Researcher: The binder covers a surface of a YbjN domain-containing protein from Fodinicola, made up of a helix, a strand and nearby loops.

The target sequence is MRVDPLEARPVTLGRVRQSLDRLGHGAQVDGARRLLIPGERATLWFTLSGGGPLDREPAMLSAHVVAHSHVPMSWEARALTAANEWNNTRRLLRCFVGAPSADLALPLTADMYVPLGPGVHDALLDELMESVAVSAQAWVDWLHDDAMLI

The starting design, a 67-residue minibinder, is MRTEEEAIARLKKALLDNAEYMKEENKKAEEEYREAVREGRPPDYYEYYYWRYYYFYFFFFLFRLLF

Folding the sequences together gives this model.
Amino acid sequence: MRVDPLEARPVTLGRVRQSLDRLGHGAQVDGARRLLIPGERATLWFTLSGGGPLDREPAMLSAHVVAHSHVPMSWEARALTAANEWNNTRRLLRCFVGAPSADLALPLTADMYVPLGPGVHDALLDELMESVAVSAQAWVDWLHDDAMLI
Amino acid sequence: MRTEEEAIARLKKALLDNAEYMKEENKKAEEEYREAVREGRPPDYYEYYYWRYYYFYFFFFLFRLLF
Repeated sequence: MRVDPLEARPVTLGRVRQSLDRLGHGAQVDGARRLLIPGERATLWFTLSGGGPLDREPAMLSAHVVAHSHVPMSWEARALTAANEWNNTRRLLRCFVGAPSADLALPLTADMYVPLGPGVHDALLDELMESVAVSAQAWVDWLHDDAMLI
Repeated sequence: MRTEEEAIARLKKALLDNAEYMKEENKKAEEEYREAVREGRPPDYYEYYYWRYYYFYFFFFLFRLLF
């Protein structure tokens, strides 16, 4: 079958990687079958559940971002306030203050979940991937420049 | 890199373009289903329900997220 960029096709992790490569976002396969995009202040990664050529259940794409810096526990109220502000003003990624790490610091994370159903064509997949990557960078920049949490 | 606002605008456009494509595919699947029934052939139940689920859930989710 001819590959047509306007033909809706099942989403696989390989297609997600190809999309990220087309966009110049240098994705790395992590051995747990996820795709990582390391950045300066945060790491973005994708996982995929369901879907695939032989799987008739809808595909779910998960995008996750973790800031490299943690927030001291004494700043918890400040971090929660910032997360609420981000969530009230932005559409794609949702910001969360995670449970304390072993080092008694609070990780800052964001995520989103997208049902992709039986498939999408490359044009939509590319715009979706770019939107997530841009939002992830905007999120970490906002944490640094505006919220001043990292 | 684009601003988040610009990226969302492009995603909205791509979603609307995809929605028009999916509307046509849904019509084709419905027509094929009805044709099979009229001709006494077994219709492709998977193809018919698959596209209707895809159109309904995928479009509704992304539309609500972006608009």

How do they meet?

Modeller: The binder's first helix follows the target helix from L124 to S135, while its second lies across target P115 to V120 and reaches R91 and L92. All structures and outcomes here are computed predictions, and none comes from an assay.

Researcher: Each step modifies the incumbent, the best design so far. What does F58G do in the second helix?

Modeller: It ranks about the same, so the starting design stays. Binder F58 rests against target P115, L116, V120 and L124, whereas glycine makes no lasting contact, and binder N18 loses its hydrogen bond to target H121. The contacts don't explain why these losses cost so little.

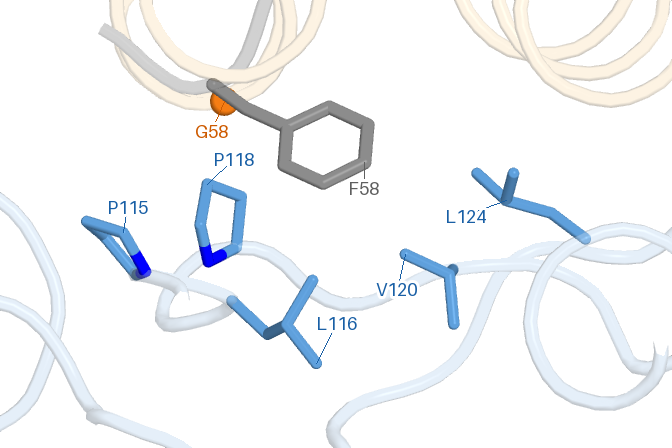
F58G beside target P115, L116, V120 and L124, with the old side chain gray, the new one orange and target residues blue, as in the other close-ups. In every panel, a dashed line is a polar contact in that particular model; the description keeps to bonds found in a majority of the models.

Researcher: What about L11D, in the first helix?

Modeller: Predicted affinity is far lower, and the substitution is dropped. Binder L11 sits against target E127 and L128, but the aspartate variant cannot be placed reliably. A negative charge is probably unwelcome between a glutamate and a leucine.

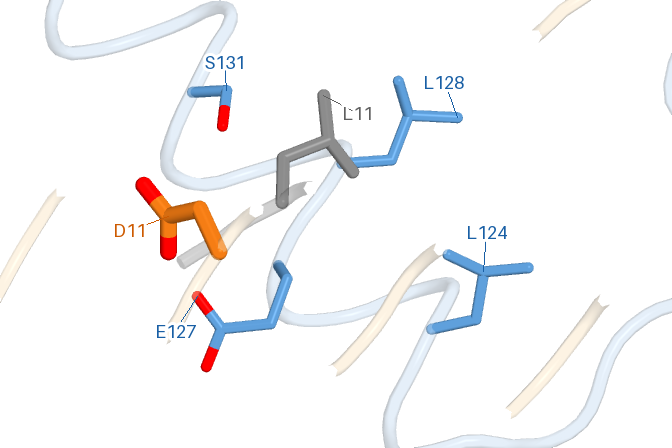
L11D laid onto the earlier design's pose, near target L124, E127, L128 and S131.

Researcher: And A7V/I8L/A14L/N18R, all along that helix?

Modeller: The modelled interface improves, making this the incumbent. Binder V7 adds target E130 to the alanine's contacts with S131 and V134. Binder L8 settles against target L92, which isoleucine only grazes, and L14 keeps the contacts with target L124 and E127. Binder R18 exchanges the hydrogen bond to target H121 for bonds to the backbone of L116, G117 and G119.

The pose shifts too, bringing binder L15 onto target L124 and taking binder F58 off target L116 and V120. Fuller nonpolar packing and arginine's reach may both help, but no substitution can be credited individually.

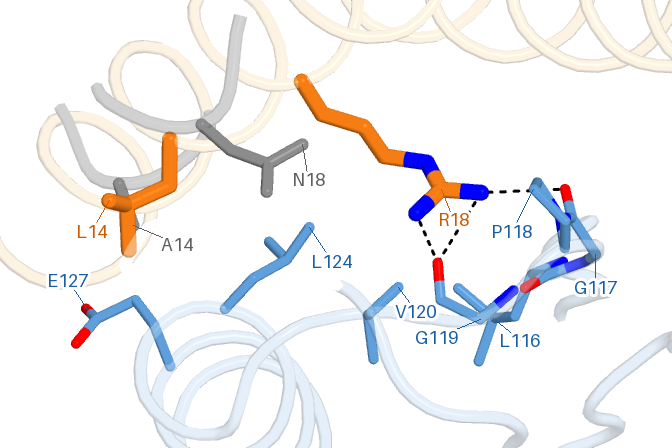
N18R and A14L with target L116 to V120, L124 and E127.

Researcher: How does V7I/F61I compare, with a substitution in each helix?

Modeller: It ranks worse and is set aside. Binder I7 keeps target S131 and V134 but loses E130 and the backbone hydrogen bond to S131. Binder F61 spans target M112, V114 and P115, while isoleucine reaches only P115. Either loss could be responsible.

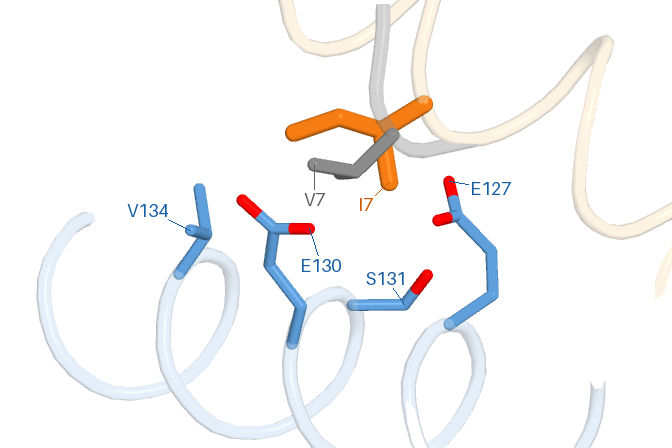
V7I among target E127, E130, S131 and V134.

Researcher: What happens with R2S/E4Q/Y50F/Y57W?

Modeller: The variant is far inferior by the score, with no dependable pose, so the incumbent stands. Binder R2 forms salt bridges with target E127 and E130, and binder E4 with target R90. Neutral replacements cannot supply that charge pairing, which is a plausible cause. However, binder Y50, against target R56 and P118, and Y57, at the edge of target P115, change as well.

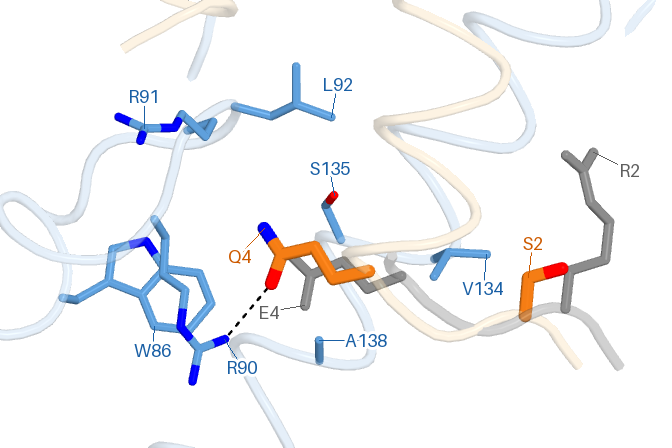
E4Q and R2S, with target R90, R91, L92, V134 and S135 among the residues drawn.

Researcher: And the chemically conservative pair L11V/R64K?

Modeller: It ranks far worse and is discarded, as no convincing complex emerges. In the incumbent, binder L11 contacts target L92, E127 and L128, while binder R64 merely brushes target R91. Together with L11D, this suggests that position 11 needs leucine's length as well as its nonpolar character, though R64K may contribute.

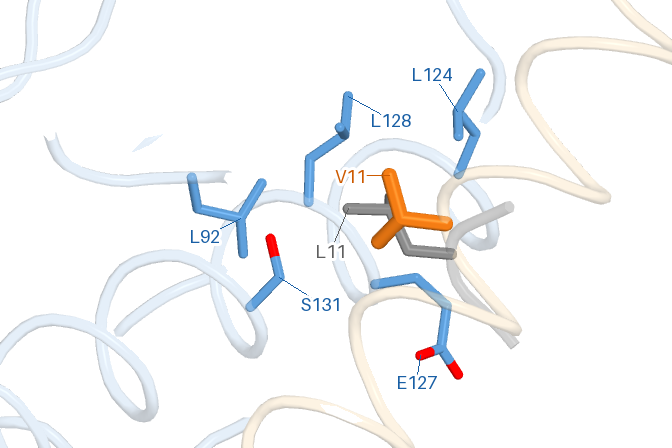
L11V near target L92, L124, E127, L128 and S131.

Researcher: What does L16K do in the first helix?

Modeller: Predicted affinity is higher, and K16 is carried forward. Neither leucine nor lysine holds a contact with the target. Elsewhere, binder E4 loses its hydrogen bond to target S135, and binder L8 comes off target L92, so the contacts don't account for the gain. Lysine may simply suit a position away from the interface.

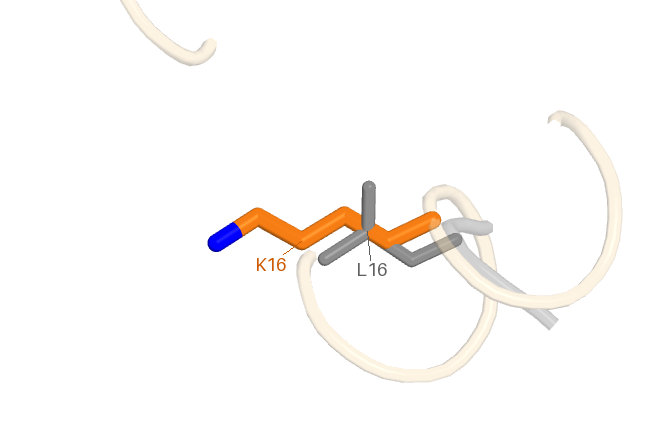
L16K, with no target residue close enough to be drawn.

Researcher: How does E25W/F61I fare?

Modeller: The modelled interface deteriorates sharply, so neither substitution is kept. Binder E25 has no regular partner, and tryptophan only skims target P118. Binder I61 retains just a faint contact with target V114, in place of phenylalanine's spread over M112, V114 and P115. Binder R2 also loses its salt bridge to target E130. Both variants containing F61I lose ground, which suggests the broad ring fits this strand better, although that substitution is never tested alone.

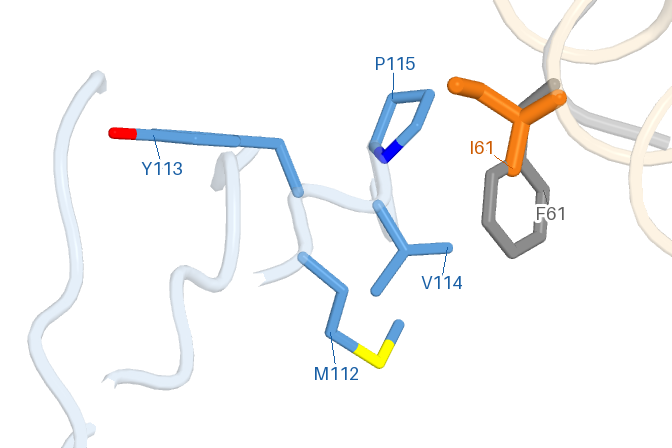
F61I beside target M112, Y113, V114 and P115.

Researcher: What about K28E/Y54V?

Modeller: Predicted affinity is much lower, and the incumbent is unchanged. Binder K28 has no persistent target contact, while binder Y54 lies against target A59 and G117. The variant has no reliable pose to inspect. Valine's branching is unfavorable in helices, and the charge reversal could also matter, but the two cannot be separated.

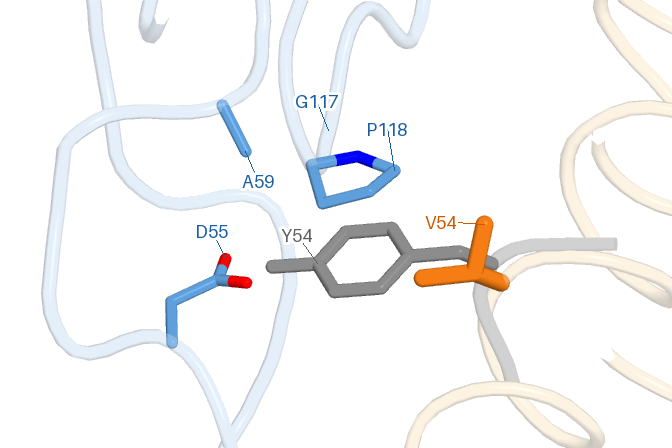
Y54V laid onto the earlier design's pose, near target D55, A59, G117 and P118.

Researcher: And Y54S/L66M, both in the second helix?

Modeller: This pair is superior by the score and becomes the incumbent. Binder S54 gives up the tyrosine's packing on target A59 and G117 and only brushes P53 and P118. Neither side chain at binder position 66 engages the target steadily. The contacts leave the gain unexplained, but the tyrosine is evidently dispensable here, so its removal alone is unlikely to explain the K28E/Y54V result.

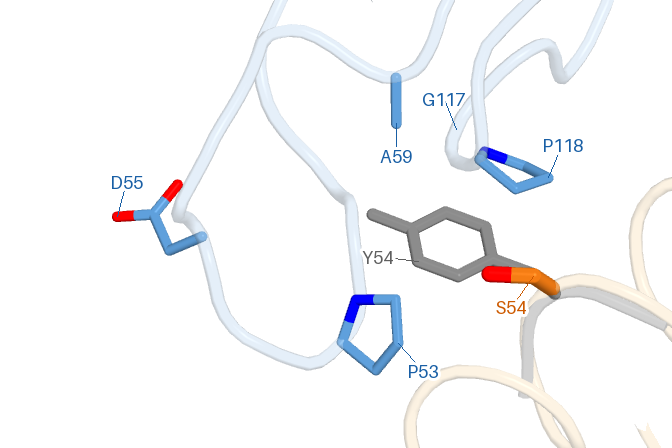
Y54S with target P53, D55, A59, G117 and P118.

Researcher: What comes of F58N/L65V?

Modeller: It ranks worse and is not retained. Binder F58 by now hardly meets target P115, whereas asparagine packs there and hydrogen-bonds to the backbone of G117. Binder V65 trades leucine's packing on target R91 and L92 for a backbone hydrogen bond to R91. Meanwhile, binder L11 loses target L92, and binder V7 its bond to target S131. The new hydrogen bonds apparently fail to compensate.

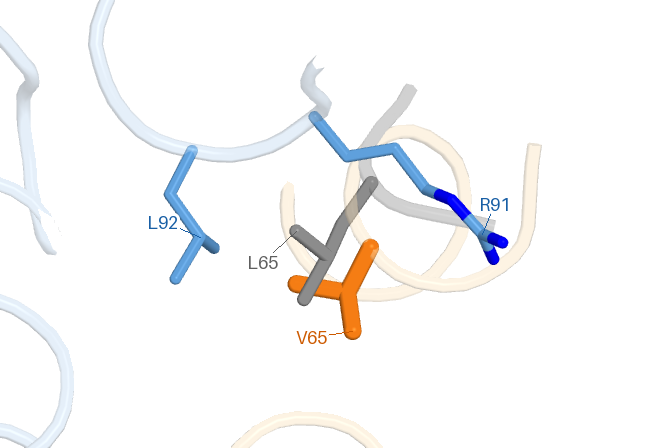
L65V beside target R91 and L92.

Researcher: And F58N by itself?

Modeller: Predicted affinity is lower, so F58 stays. Both side chains only graze target P115, but binder L11 loses target L92 and binder F61 loses target M112. The cost may be indirect. Since glycine is tolerated in the starting design, the cause could be asparagine's polarity or the shifted pose, rather than a simple need for bulk.

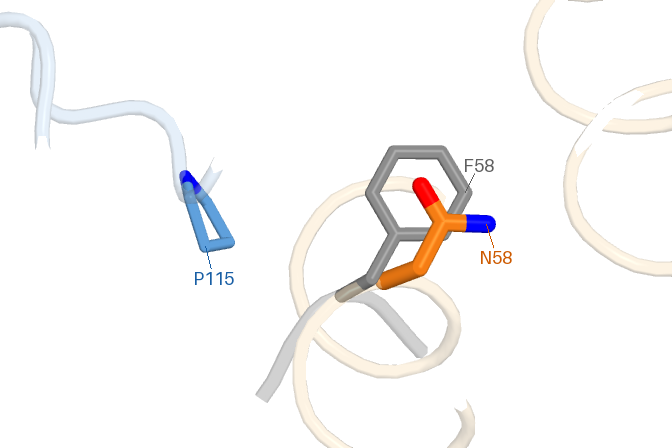
F58N next to target P115.

Researcher: What does L15Y do, back in the first helix?

Modeller: The variant is inferior by the score, and leucine remains. Binder L15 contacts target L124. Tyrosine keeps that contact, adds P115 and L128, and hydrogen-bonds to the backbone of P115. Yet binder V7 loses its bond to target S131, binder L11 loses target L92, and binder R18 loses target L116. The larger ring may gain its contacts by displacing its neighbors.

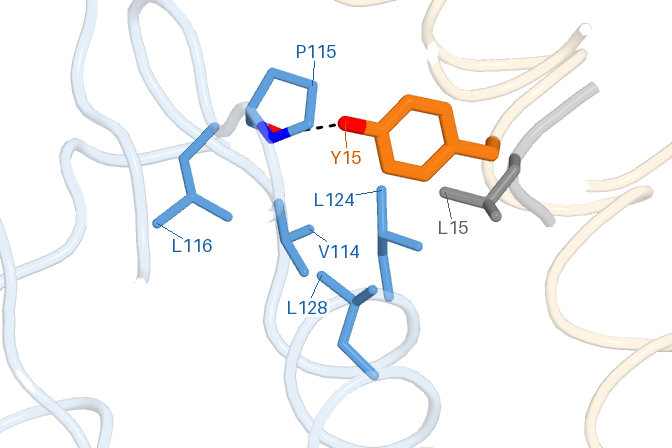
L15Y among target V114, P115, L116, L124 and L128.

Researcher: How about Y46D/L65V?

Modeller: The ranking is essentially unchanged, and the incumbent holds. Binder Y46 leans on target L54, which aspartate scarcely reaches. Binder V65 keeps target L92 but gives up R91. Both positions seem to tolerate smaller side chains, which fits F58N being the main liability in F58N/L65V.

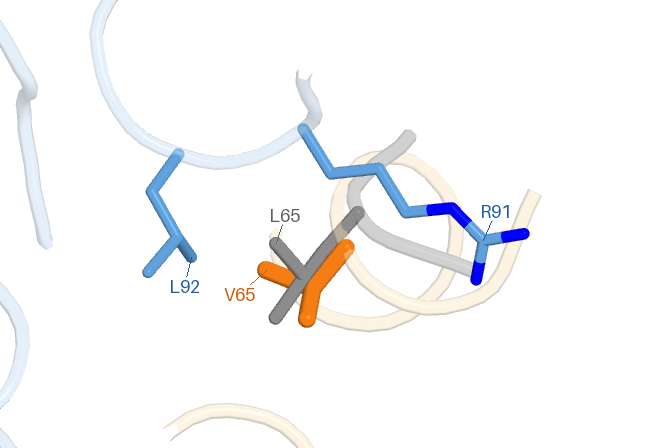
L65V with target R91 and L92.

Researcher: And Y57D, in the second helix?

Modeller: Predicted affinity is about level, so Y57 is kept. Tyrosine and aspartate both lie against target P115, though binder Y50 loses a hydrogen bond to target E57. That contact with the proline does not appear to require a ring.

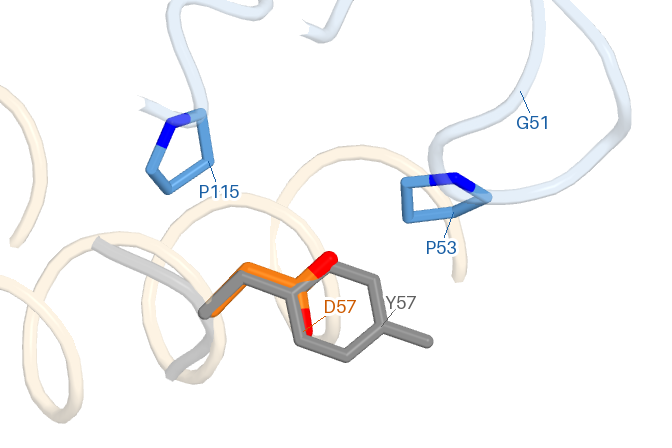
Y57D near target G51, P53 and P115.

Researcher: What about the adjacent substitutions Y21E/M22L?

Modeller: The design ranks better and takes over as incumbent. Binder Y21 touches target P5, a contact that glutamate gives up, while binder L22 lies on target P118 just as methionine does. Some packing is lost elsewhere, so the contacts offer no clear explanation. Both new residues suit helices and might steady the binder, but neither is tested separately.

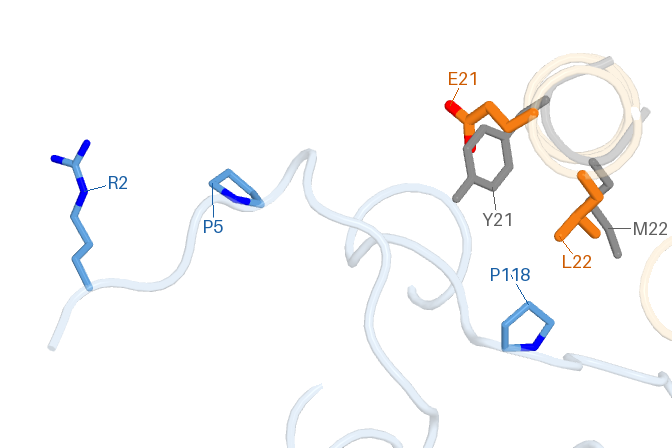
Y21E and M22L with target R2, P5 and P118.

Researcher: How does F58N behave in this background?

Modeller: The modelled interface deteriorates, and F58 is retained. The phenylalanine lightly touches target P115 and L124, whereas asparagine has no stable target contact. A polar amide may be poorly suited to these nonpolar surroundings.

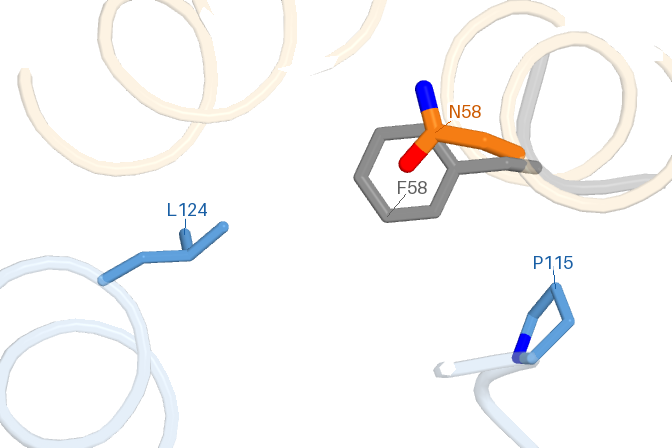
F58N with target P115 and L124.

Researcher: Which design is best overall?

Modeller: The one carrying A7V/I8L/A14L/L16K/N18R/Y21E/M22L/Y54S/L66M. It ranks far better than the start, and its interface is predicted with confidence.

Its sequence is MRTEEEVLARLKKLLKDRAEELKEENKKAEEEYREAVREGRPPDYYEYYYWRYSYFYFFFFLFRLMF

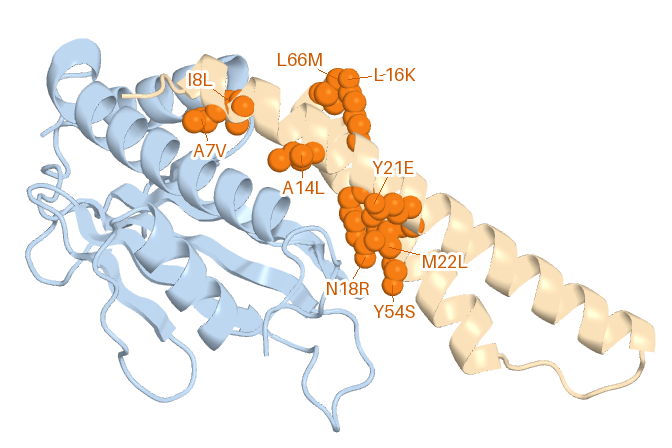
The whole final complex, with the target pale blue, the binder pale orange and side chains that differ from the start as orange spheres.

Researcher: So what does this target want from a binder?

Modeller: The predictions favor a row of aliphatic side chains along the target helix. Binder V7 meets target E130, S131 and V134, binder L11 meets target E127 and L128, and binder L14 and L15 cover target L124, with binder L8 on target L92 alongside. Complementary charges flank this row: binder R2 and R10 pair with target E127, R2 also with E130, and binder E4 with target R90. Binder R18 reaches the backbone of target G119. Much of this arrangement is supported only by contacts or by grouped substitutions.

On the neighboring strand and loops, the predictions favor an aromatic ring at binder position 61, over target V114 and P115, and phenylalanine over asparagine at 58. Binder L22, Y50, W51 and S54 surround target P118, and binder L65 lies on target R91 and L92. Binder positions 46, 54, 57 and 65 can accept smaller side chains, and polar residues suit 16 and 21.

The clearest things to avoid in the binder are aspartate at 11, tyrosine at 15 and asparagine at 58. Shortening L11, replacing F61 with isoleucine, neutralizing R2 and E4, and the K28E/Y54V pair also look risky, though each involves more than one change in the variants tested. Extra contacts at a single position are not enough to raise predicted affinity when they come at the expense of the surrounding packing.